# Mutating a minibinder against a DUF1885 family protein

The target was a DUF1885 family protein: MSRSAYIKFVEGSTTKQVTLDEVKQQFKRYTEMTSKTGQQLDWDYVHSAFPYTMEEKPEANGQWFYLKGTDEKLYRYILIGVGSRQVEKQTKQPDPENEGQTNVISTTEEENYIQITLSTESTHGDKGKANEFCKYLAKEYKAELHLFNGRVMYYNPRK

The starting minibinder was: MKNLSFEEKMAIFKKFMPDKYELGIKLGEKFKKAEEISEDGKYLSPLGDNLIDMIKDFFEDLDF

Here is the predicted structure of the unmutated complex.
């Protein structure tokens, strides 16, 4: 059974949404940073830190891509997509006609996210990397992260 | 993950996150040559995350 984690753009996040190309740029930055560390350690670290190529298929219609493992024994596939859904929010506001009372107002808001998906063919390496990439992306965007095991982590500023 | 020894934990961590395991080894060797580095600054990932905290979080997230 496949499992997904969600990087949700919420109040306090750096942006309201991202494109798939912007997510690809975040992985490029990841490779740049890990390559720099490898140089400092005289080690080709980036190859083991990001053991994937970014690949697309025509049927994805630009809505997802996948990370294809470069070492099939350790890494197979991770799916990366972007999406949105409508969510209902209820807000209390003072009643302008009745002092001391509040009204509940229901609004529909768009919730945008990055979805990271592991297939039934996922390796232990894919699981470790997918979990790491979720946290990397959520930190970069100050997002609300819903992990594969249901754990929720908040990187957004909150009052 | 109840009652796992340190060695058992590190073996599992190496299986799931071999690049971070190896990074920890190389950082440890670098700081040993330098002789004096604070524990807080010793094991930082390229992203600035504390590797010790990353290991703790890994075991909290492992059950997927």

Every structure and change in binding described here was predicted by computation, not measured.

## K15E, D19I and K30T

With K15E, D19I and K30T in place, predicted binding fell sharply. In the starting binder, K15 lay against target H124, and K30 against target L41. Binder D19, on helix 2, formed a salt bridge with target K129 and a hydrogen bond with target Y45, neither of which an isoleucine side chain can make. The mutant could not be placed reliably on the target, leaving each mutation's role unclear. The starting design remained the parent.

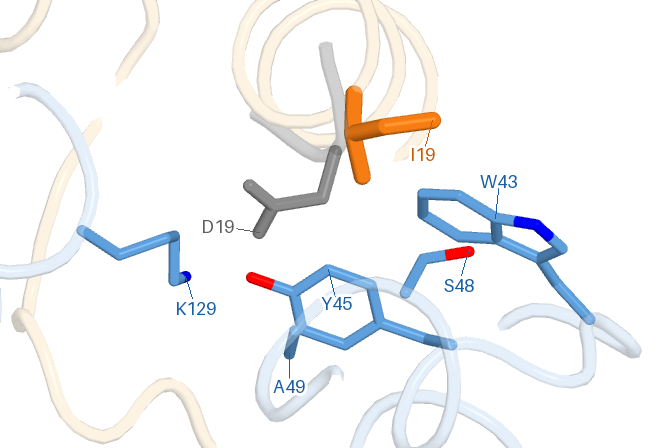
D19I near target W43, Y45, S48, A49 and K129, with the old side chain in gray, the new one in orange and target residues in blue. These views use one predicted model apiece and draw its polar contacts as dashes; a bond that most other predictions lack is treated as absent in the text.

## I37G

With I37G, the binder was predicted to hold the target more tightly. Neither residue at this loop position made a steady contact, but elsewhere binder Y43 reached target Q40 and binder D61 reached target L147 and N149, while binder P46 and L47 lost some packing. Glycine's flexible backbone may have let neighboring helix 3 settle differently. This design became the parent.

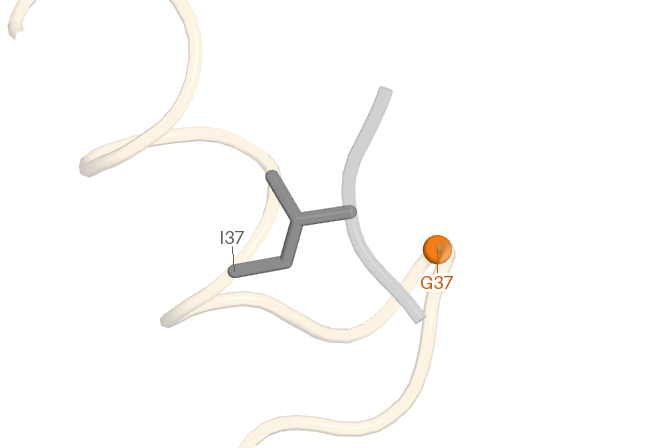
I37G, with the old binder laid onto the new pose and no target residue close enough to draw.

## K26A and D61K

If K26A and D61K went ahead, the parent was expected to be the better binder by far. Its K26, on helix 2, rested on target W43, and its D61, on helix 3, formed salt bridges with target K135 and R151. Lysine at 61 would face like charges, and alanine at 26 would have little reach. Either could explain the drop, though the mutant had no dependable pose to check.

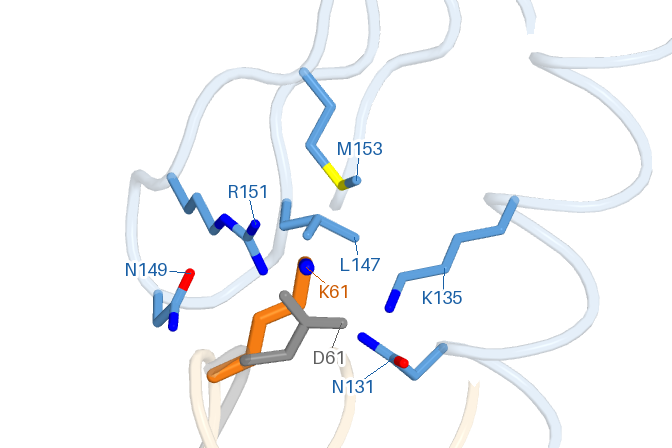
D61K laid onto the earlier design's pose, near target N131, K135, L147, N149, R151 and M153.

## D19N and D61N

With D19N and D61N in place, computed binding dropped steeply. Asparagine is close to aspartate in shape but has no charge, so it could not keep the salt bridges from binder D19 to target K129 or from binder D61 to target K135 and R151. That suggested charge mattered at one or both sites, although the mutant's placement was too uncertain to confirm it.

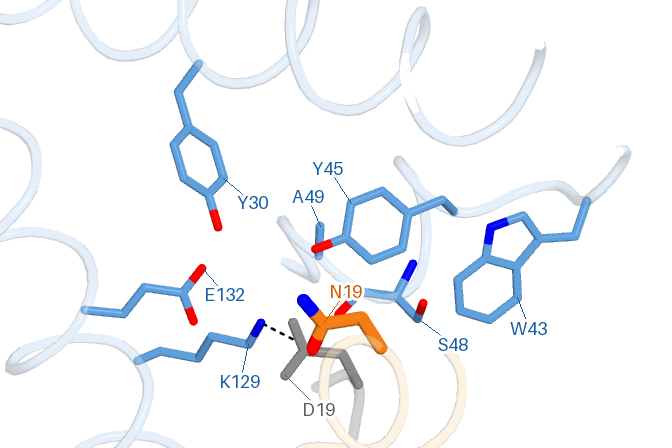
D19N among target Y30, W43, Y45, S48, A49, K129 and E132.

## M54I

With M54I, the modelled binder appeared to grip the target less tightly. Binder M54, on helix 3, had packed against target E132, whereas isoleucine found no steady partner. Its shorter, branched side chain probably lacked methionine's reach. A new contact between binder D57 and target K135 did not make up the difference, and M54 stayed.

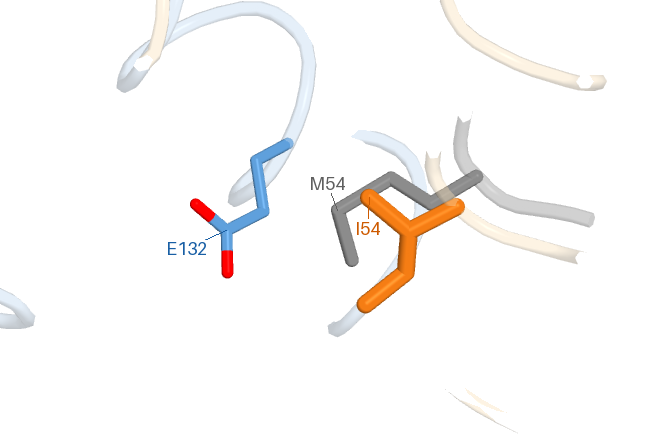
M54I beside target E132.

## F16Y, D40Q and L47V

If F16Y, D40Q and L47V went ahead, the parent was predicted to be outperformed. On helix 1, Y16 lay against target H124 and K127 just as phenylalanine had. On helix 3, V47 only grazed target T37, like the leucine before it.

The visible change was at binder position 40, also on helix 3. Aspartate had made no steady contact, but the longer, neutral glutamine hydrogen-bonded to the side chain and backbone of the target's own Q40. Binder K26, Y43 and L44 also gained packing on that stretch of the target. D40Q was thus a plausible contributor, though it was not tested alone. All three mutations were carried forward.

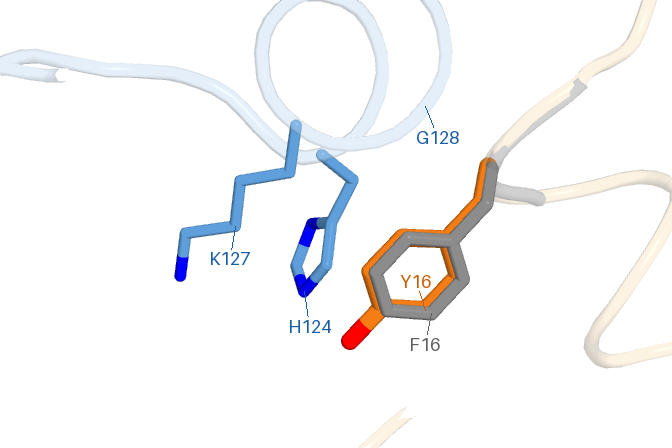
F16Y beside target H124, K127 and G128.

## K15E and E22I

With K15E and E22I in place, predicted binding fell a long way. On helix 2, I22 still met target W43, but on helix 1, E15 merely brushed target L74 and H124. Binder Y16 lost its contact with target K127, and the hydrogen bonds between the two Q40 residues disappeared. Lysine's longer hydrocarbon stem may have suited target H124 better, but either mutation could have unsettled the interface.

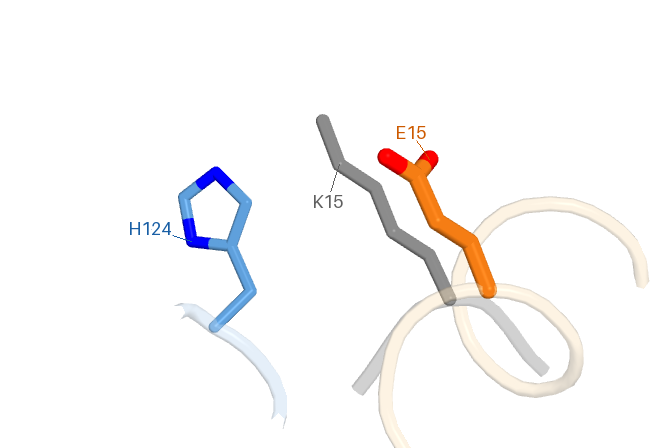
K15E beside target H124.

## K15L and D19P

With K15L and D19P, the binder was predicted to bind far less tightly. Binder L15 kept the contact with target H124, and P19 still sat against target S48 and A49. However, the salt bridge to target K129 was gone, as was binder K20's hydrogen bond to target Y30. Proline removes the charge and constrains the backbone, and the remaining packing was perhaps no substitute for those polar links.

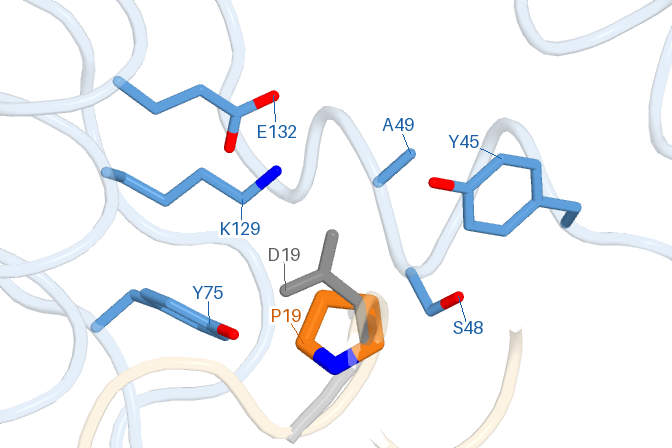
D19P among target Y45, S48, A49, Y75, K129 and E132.

## I12Y and S45K

If I12Y and S45K were made, the parent was expected to be overtaken as a binder. Neither position 12 on helix 1 nor position 45 on helix 3 touched the target steadily, before or after. Elsewhere, binder D57 gained a backbone hydrogen bond with target R151 and binder F64 reached target N149 and G150, while losses included D57's salt bridge to target K135. These contacts gave no clear explanation for the gain. The double mutant became the parent.

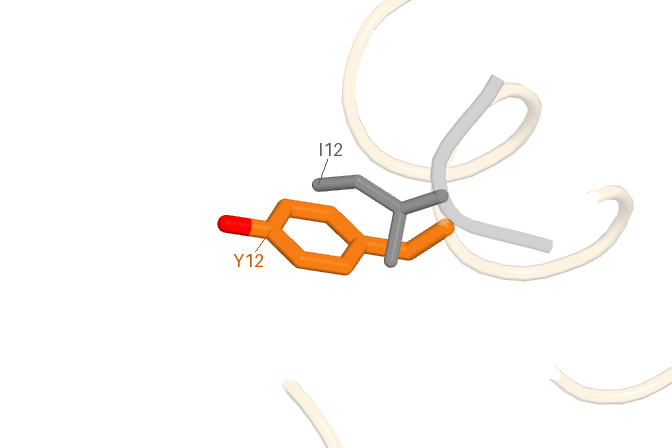
I12Y, with no target residue close enough to draw.

## P46Q and M54T

With P46Q and M54T in place, modelled binding declined. Both sat on helix 3, where position 46 had no steady contact as either residue. Threonine at 54 lost the packing against target E132, and binder L44 came away from target Q40 and L41. As with M54I, a short, branched side chain seemed a poor replacement for methionine, though P46Q may have contributed.

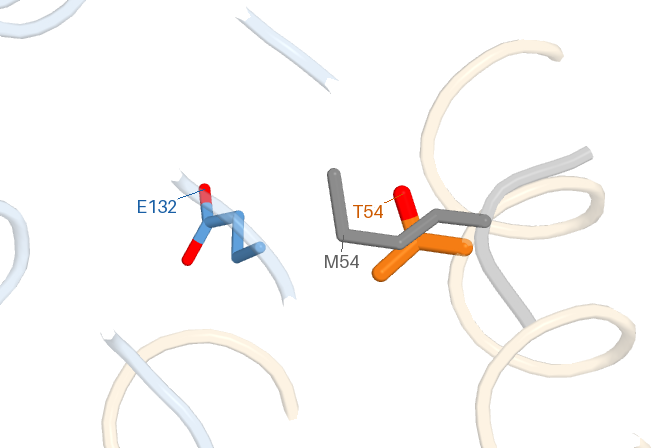
M54T beside target E132.

## F58S

With F58S, the binder appeared to bind more weakly in the prediction. On helix 3, F58 had only skimmed target K135, and serine made similarly faint contact with target N131. Amid shifts elsewhere, binder M17 lost its packing on target E132 and binder E60 lost its salt bridge to target R151. The aromatic ring may have helped to position other interface residues, and it was retained.

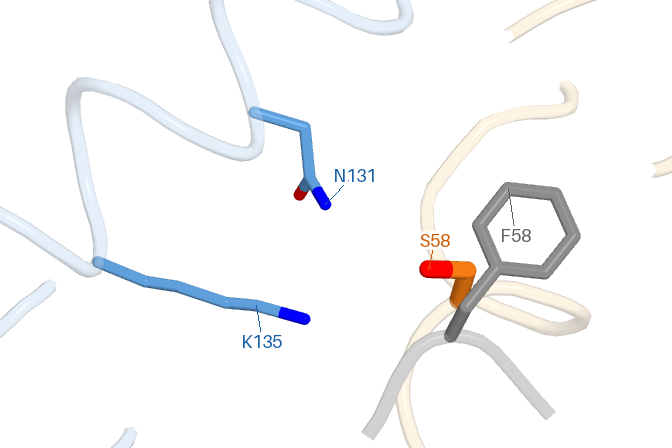
F58S near target N131 and K135.

## K15E, D19S and E60D

If K15E, D19S and E60D went ahead, the parent was predicted to remain much the stronger binder. Each new residue found a hydrogen bond: E15 with target H124, S19 with target K129, and D60, through a backbone interaction, with target N149. But the salt bridges from binder D19 to target K129 and from binder E60 to target R151 were lost. Neutral serine and the shorter aspartate were probably poorer partners for those basic residues.

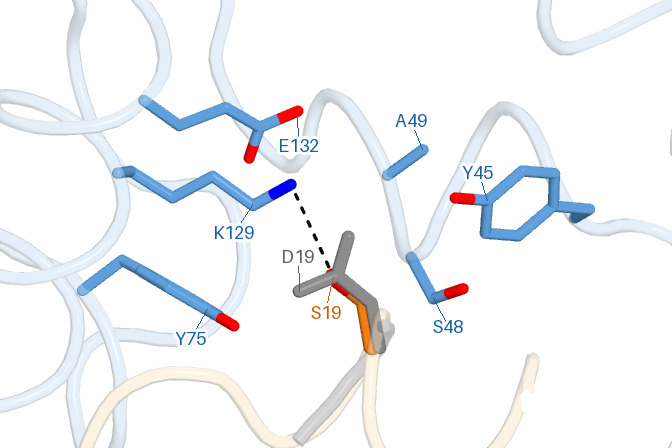
D19S among target Y45, S48, A49, Y75, K129 and E132.

## D19S, K30Y and Y43R

With D19S, K30Y and Y43R in place, computed binding fell heavily. Binder S19 again traded the salt bridge with target K129 for a hydrogen bond, while binder Y30 kept the contact with target L41. On helix 3, Y43 had lain across target K36, T37 and Q40 and hydrogen-bonded to T37. Arginine hardly reached target Q40, and binder Q40 lost its hydrogen bonds too. The drop may have reflected damage at both sites.

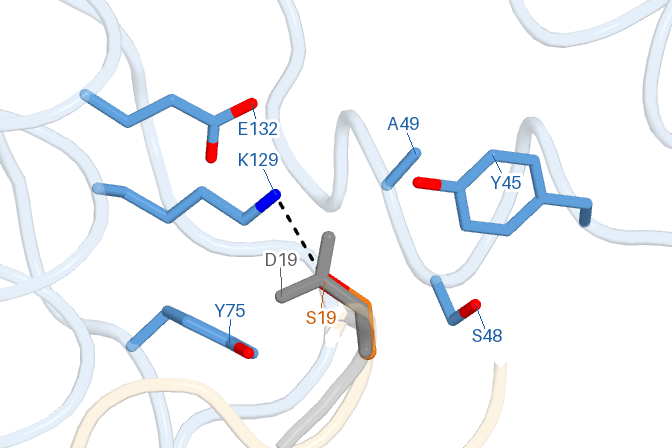
D19S with target Y45, S48, A49, Y75, K129 and E132 around it.

## F64M

With F64M, the binder's predicted hold on the target loosened. Its C-terminal F64 had spread across target N149, G150 and R151, whereas methionine touched only R151. Binder D57 gained salt bridges to target K135 and R151, but these did not compensate. A broad, flat ring apparently covered this patch better than a flexible chain, so F64 stayed.

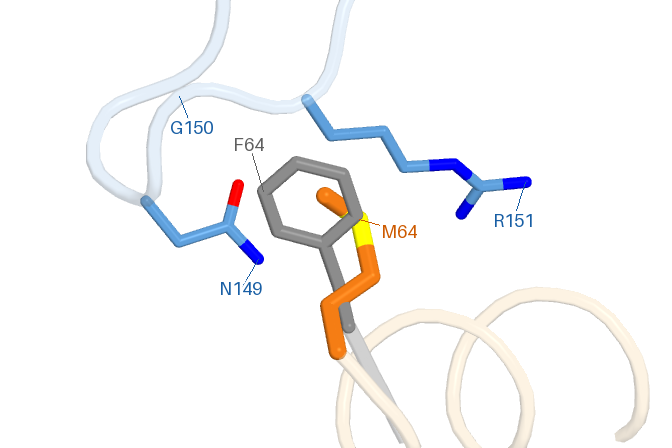
F64M beside target N149, G150 and R151.

## L23Y and Y43K

If L23Y and Y43K were made, the parent was expected to bind better by a wide margin. On helix 2, L23 had nestled against target W43 and Y45, but the bulkier tyrosine met target T37 instead. Binder K43 kept none of Y43's steady contacts. The whole pose shifted, and helix 1 lost packing on target H124 and K127. Crowding at 23, the missing ring at 43, or both could have moved it.

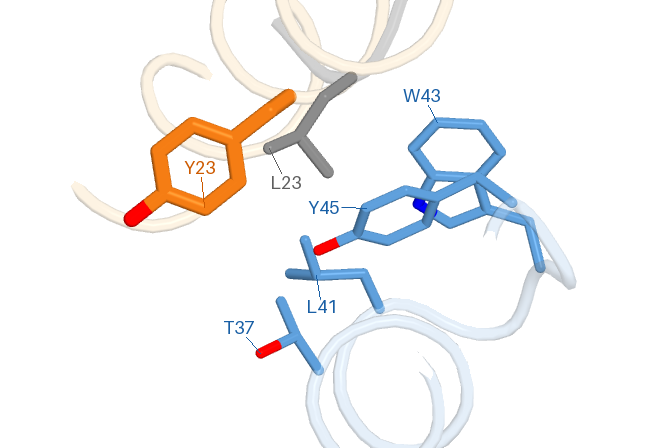
L23Y among target T37, L41, W43 and Y45.

## K15M, Y16F and D57I

With K15M, Y16F and D57I in place, predicted binding went down. Binder M15 lost lysine's hold on target H124, and F16 kept target H124 but not K127. On helix 3, I57 leaned on target N131 in place of aspartate's backbone hydrogen bond with target R151. Binder D61 also lost its salt bridge to target K135. With losses in several places, no single mutation could be blamed.

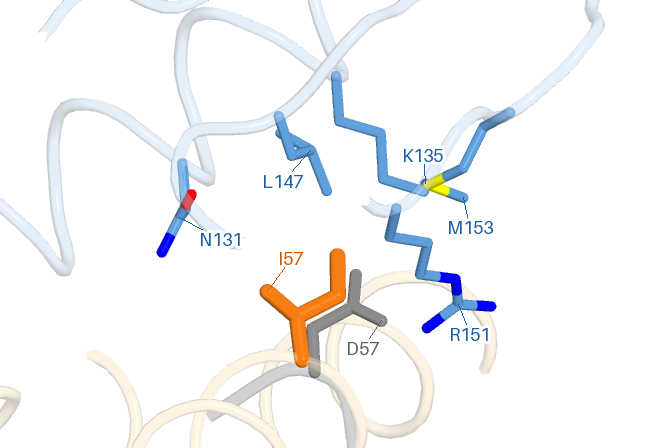
D57I, with the old binder laid onto the new pose, near target N131, K135, L147, R151 and M153.

## P18V, M54H and F58Y

With P18V, M54H and F58Y, the modelled binder appeared to bind much less tightly. In the parent, P18 on helix 2 lightly touched target L74 and Y75, M54 rested on target E132, and F58 grazed target K135. Proline often stabilizes the start of a helix, and the other mutations added polar groups to hydrophobic positions. Any of them might have disturbed the binder's shape, but no trustworthy pose emerged.

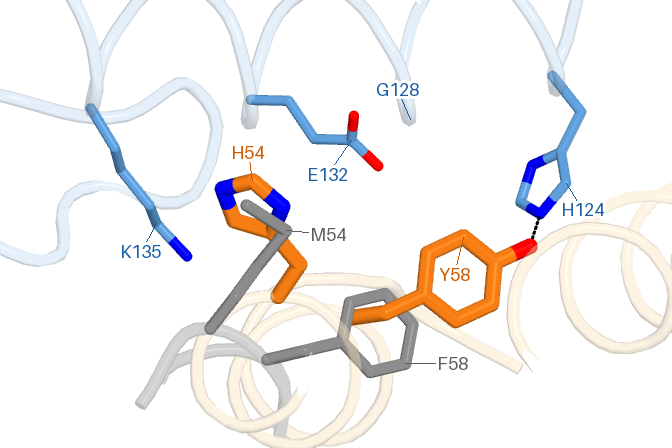
M54H and F58Y near target H124, G128, E132 and K135.

## M17K and L23A

If M17K and L23A went ahead, the parent was predicted to stay far in front. Its M17, in the loop after helix 1, packed against target E132, and its L23 against target W43 and Y45. Lysine might seem a natural partner for glutamate, but it replaced a hydrophobic side chain, while alanine removed most of leucine's packing surface. The mutant's position on the target was unresolved, so lost packing was only a possible cause.

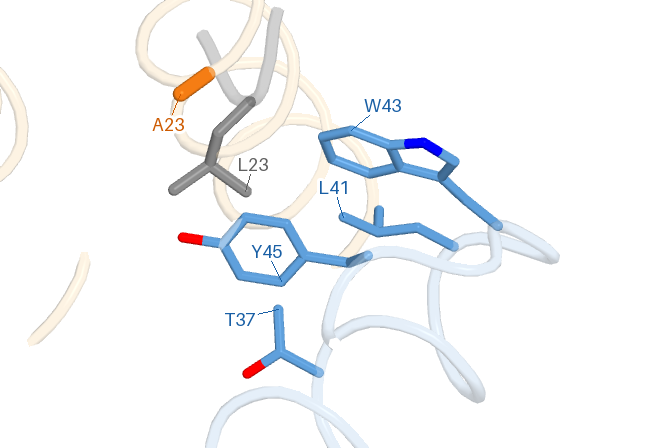
L23A laid onto the earlier design's pose, near target T37, L41, W43 and Y45.

## The design with I12Y, F16Y, I37G, D40Q, S45K and L47V

The best design overall was: MKNLSFEEKMAYFKKYMPDKYELGIKLGEKFKKAEEGSEQGKYLKPVGDNLIDMIKDFFEDLDF

It accumulated I37G, then F16Y, D40Q and L47V, then I12Y and S45K. It was predicted to bind far better than the starting design, and its interface was modelled with confidence.

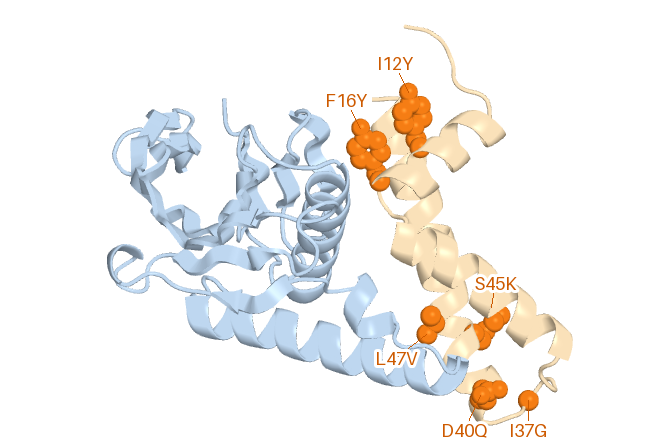
The final complex, with the target in pale blue, the binder in pale orange and side chains that differ from the start as orange spheres.

## What this target wants from a binder

The predictions favored acidic side chains facing the target's basic ones: binder D19 at target K129, and binder E60 and D61 at the patch formed by target K135 and R151. Every design that replaced D19 or D61 fared far worse, although each carried other mutations too. Binder K20 supplied the opposite charge for target E132.

They also favored hydrophobic side chains of the right shape. Single mutations supported a long methionine at 54 against target E132, an aromatic ring at 64 over target N149 to R151, and phenylalanine at 58 despite its slight contact. Evidence from combined mutations pointed to binder L23 against target W43 and Y45, binder K15 and Y16 at target H124, and binder Q40 and Y43 hydrogen-bonding along the target helix bearing T37 and Q40. Away from the interface, glycine was preferred to isoleucine at binder position 37.

The changes to avoid, on these predictions, were neutralizing or reversing those acids, putting short, branched residues at 54, and removing the rings at 58 and 64. Resizing L23, replacing K15 and swapping Y43 for a basic residue also looked risky, though none was tested alone.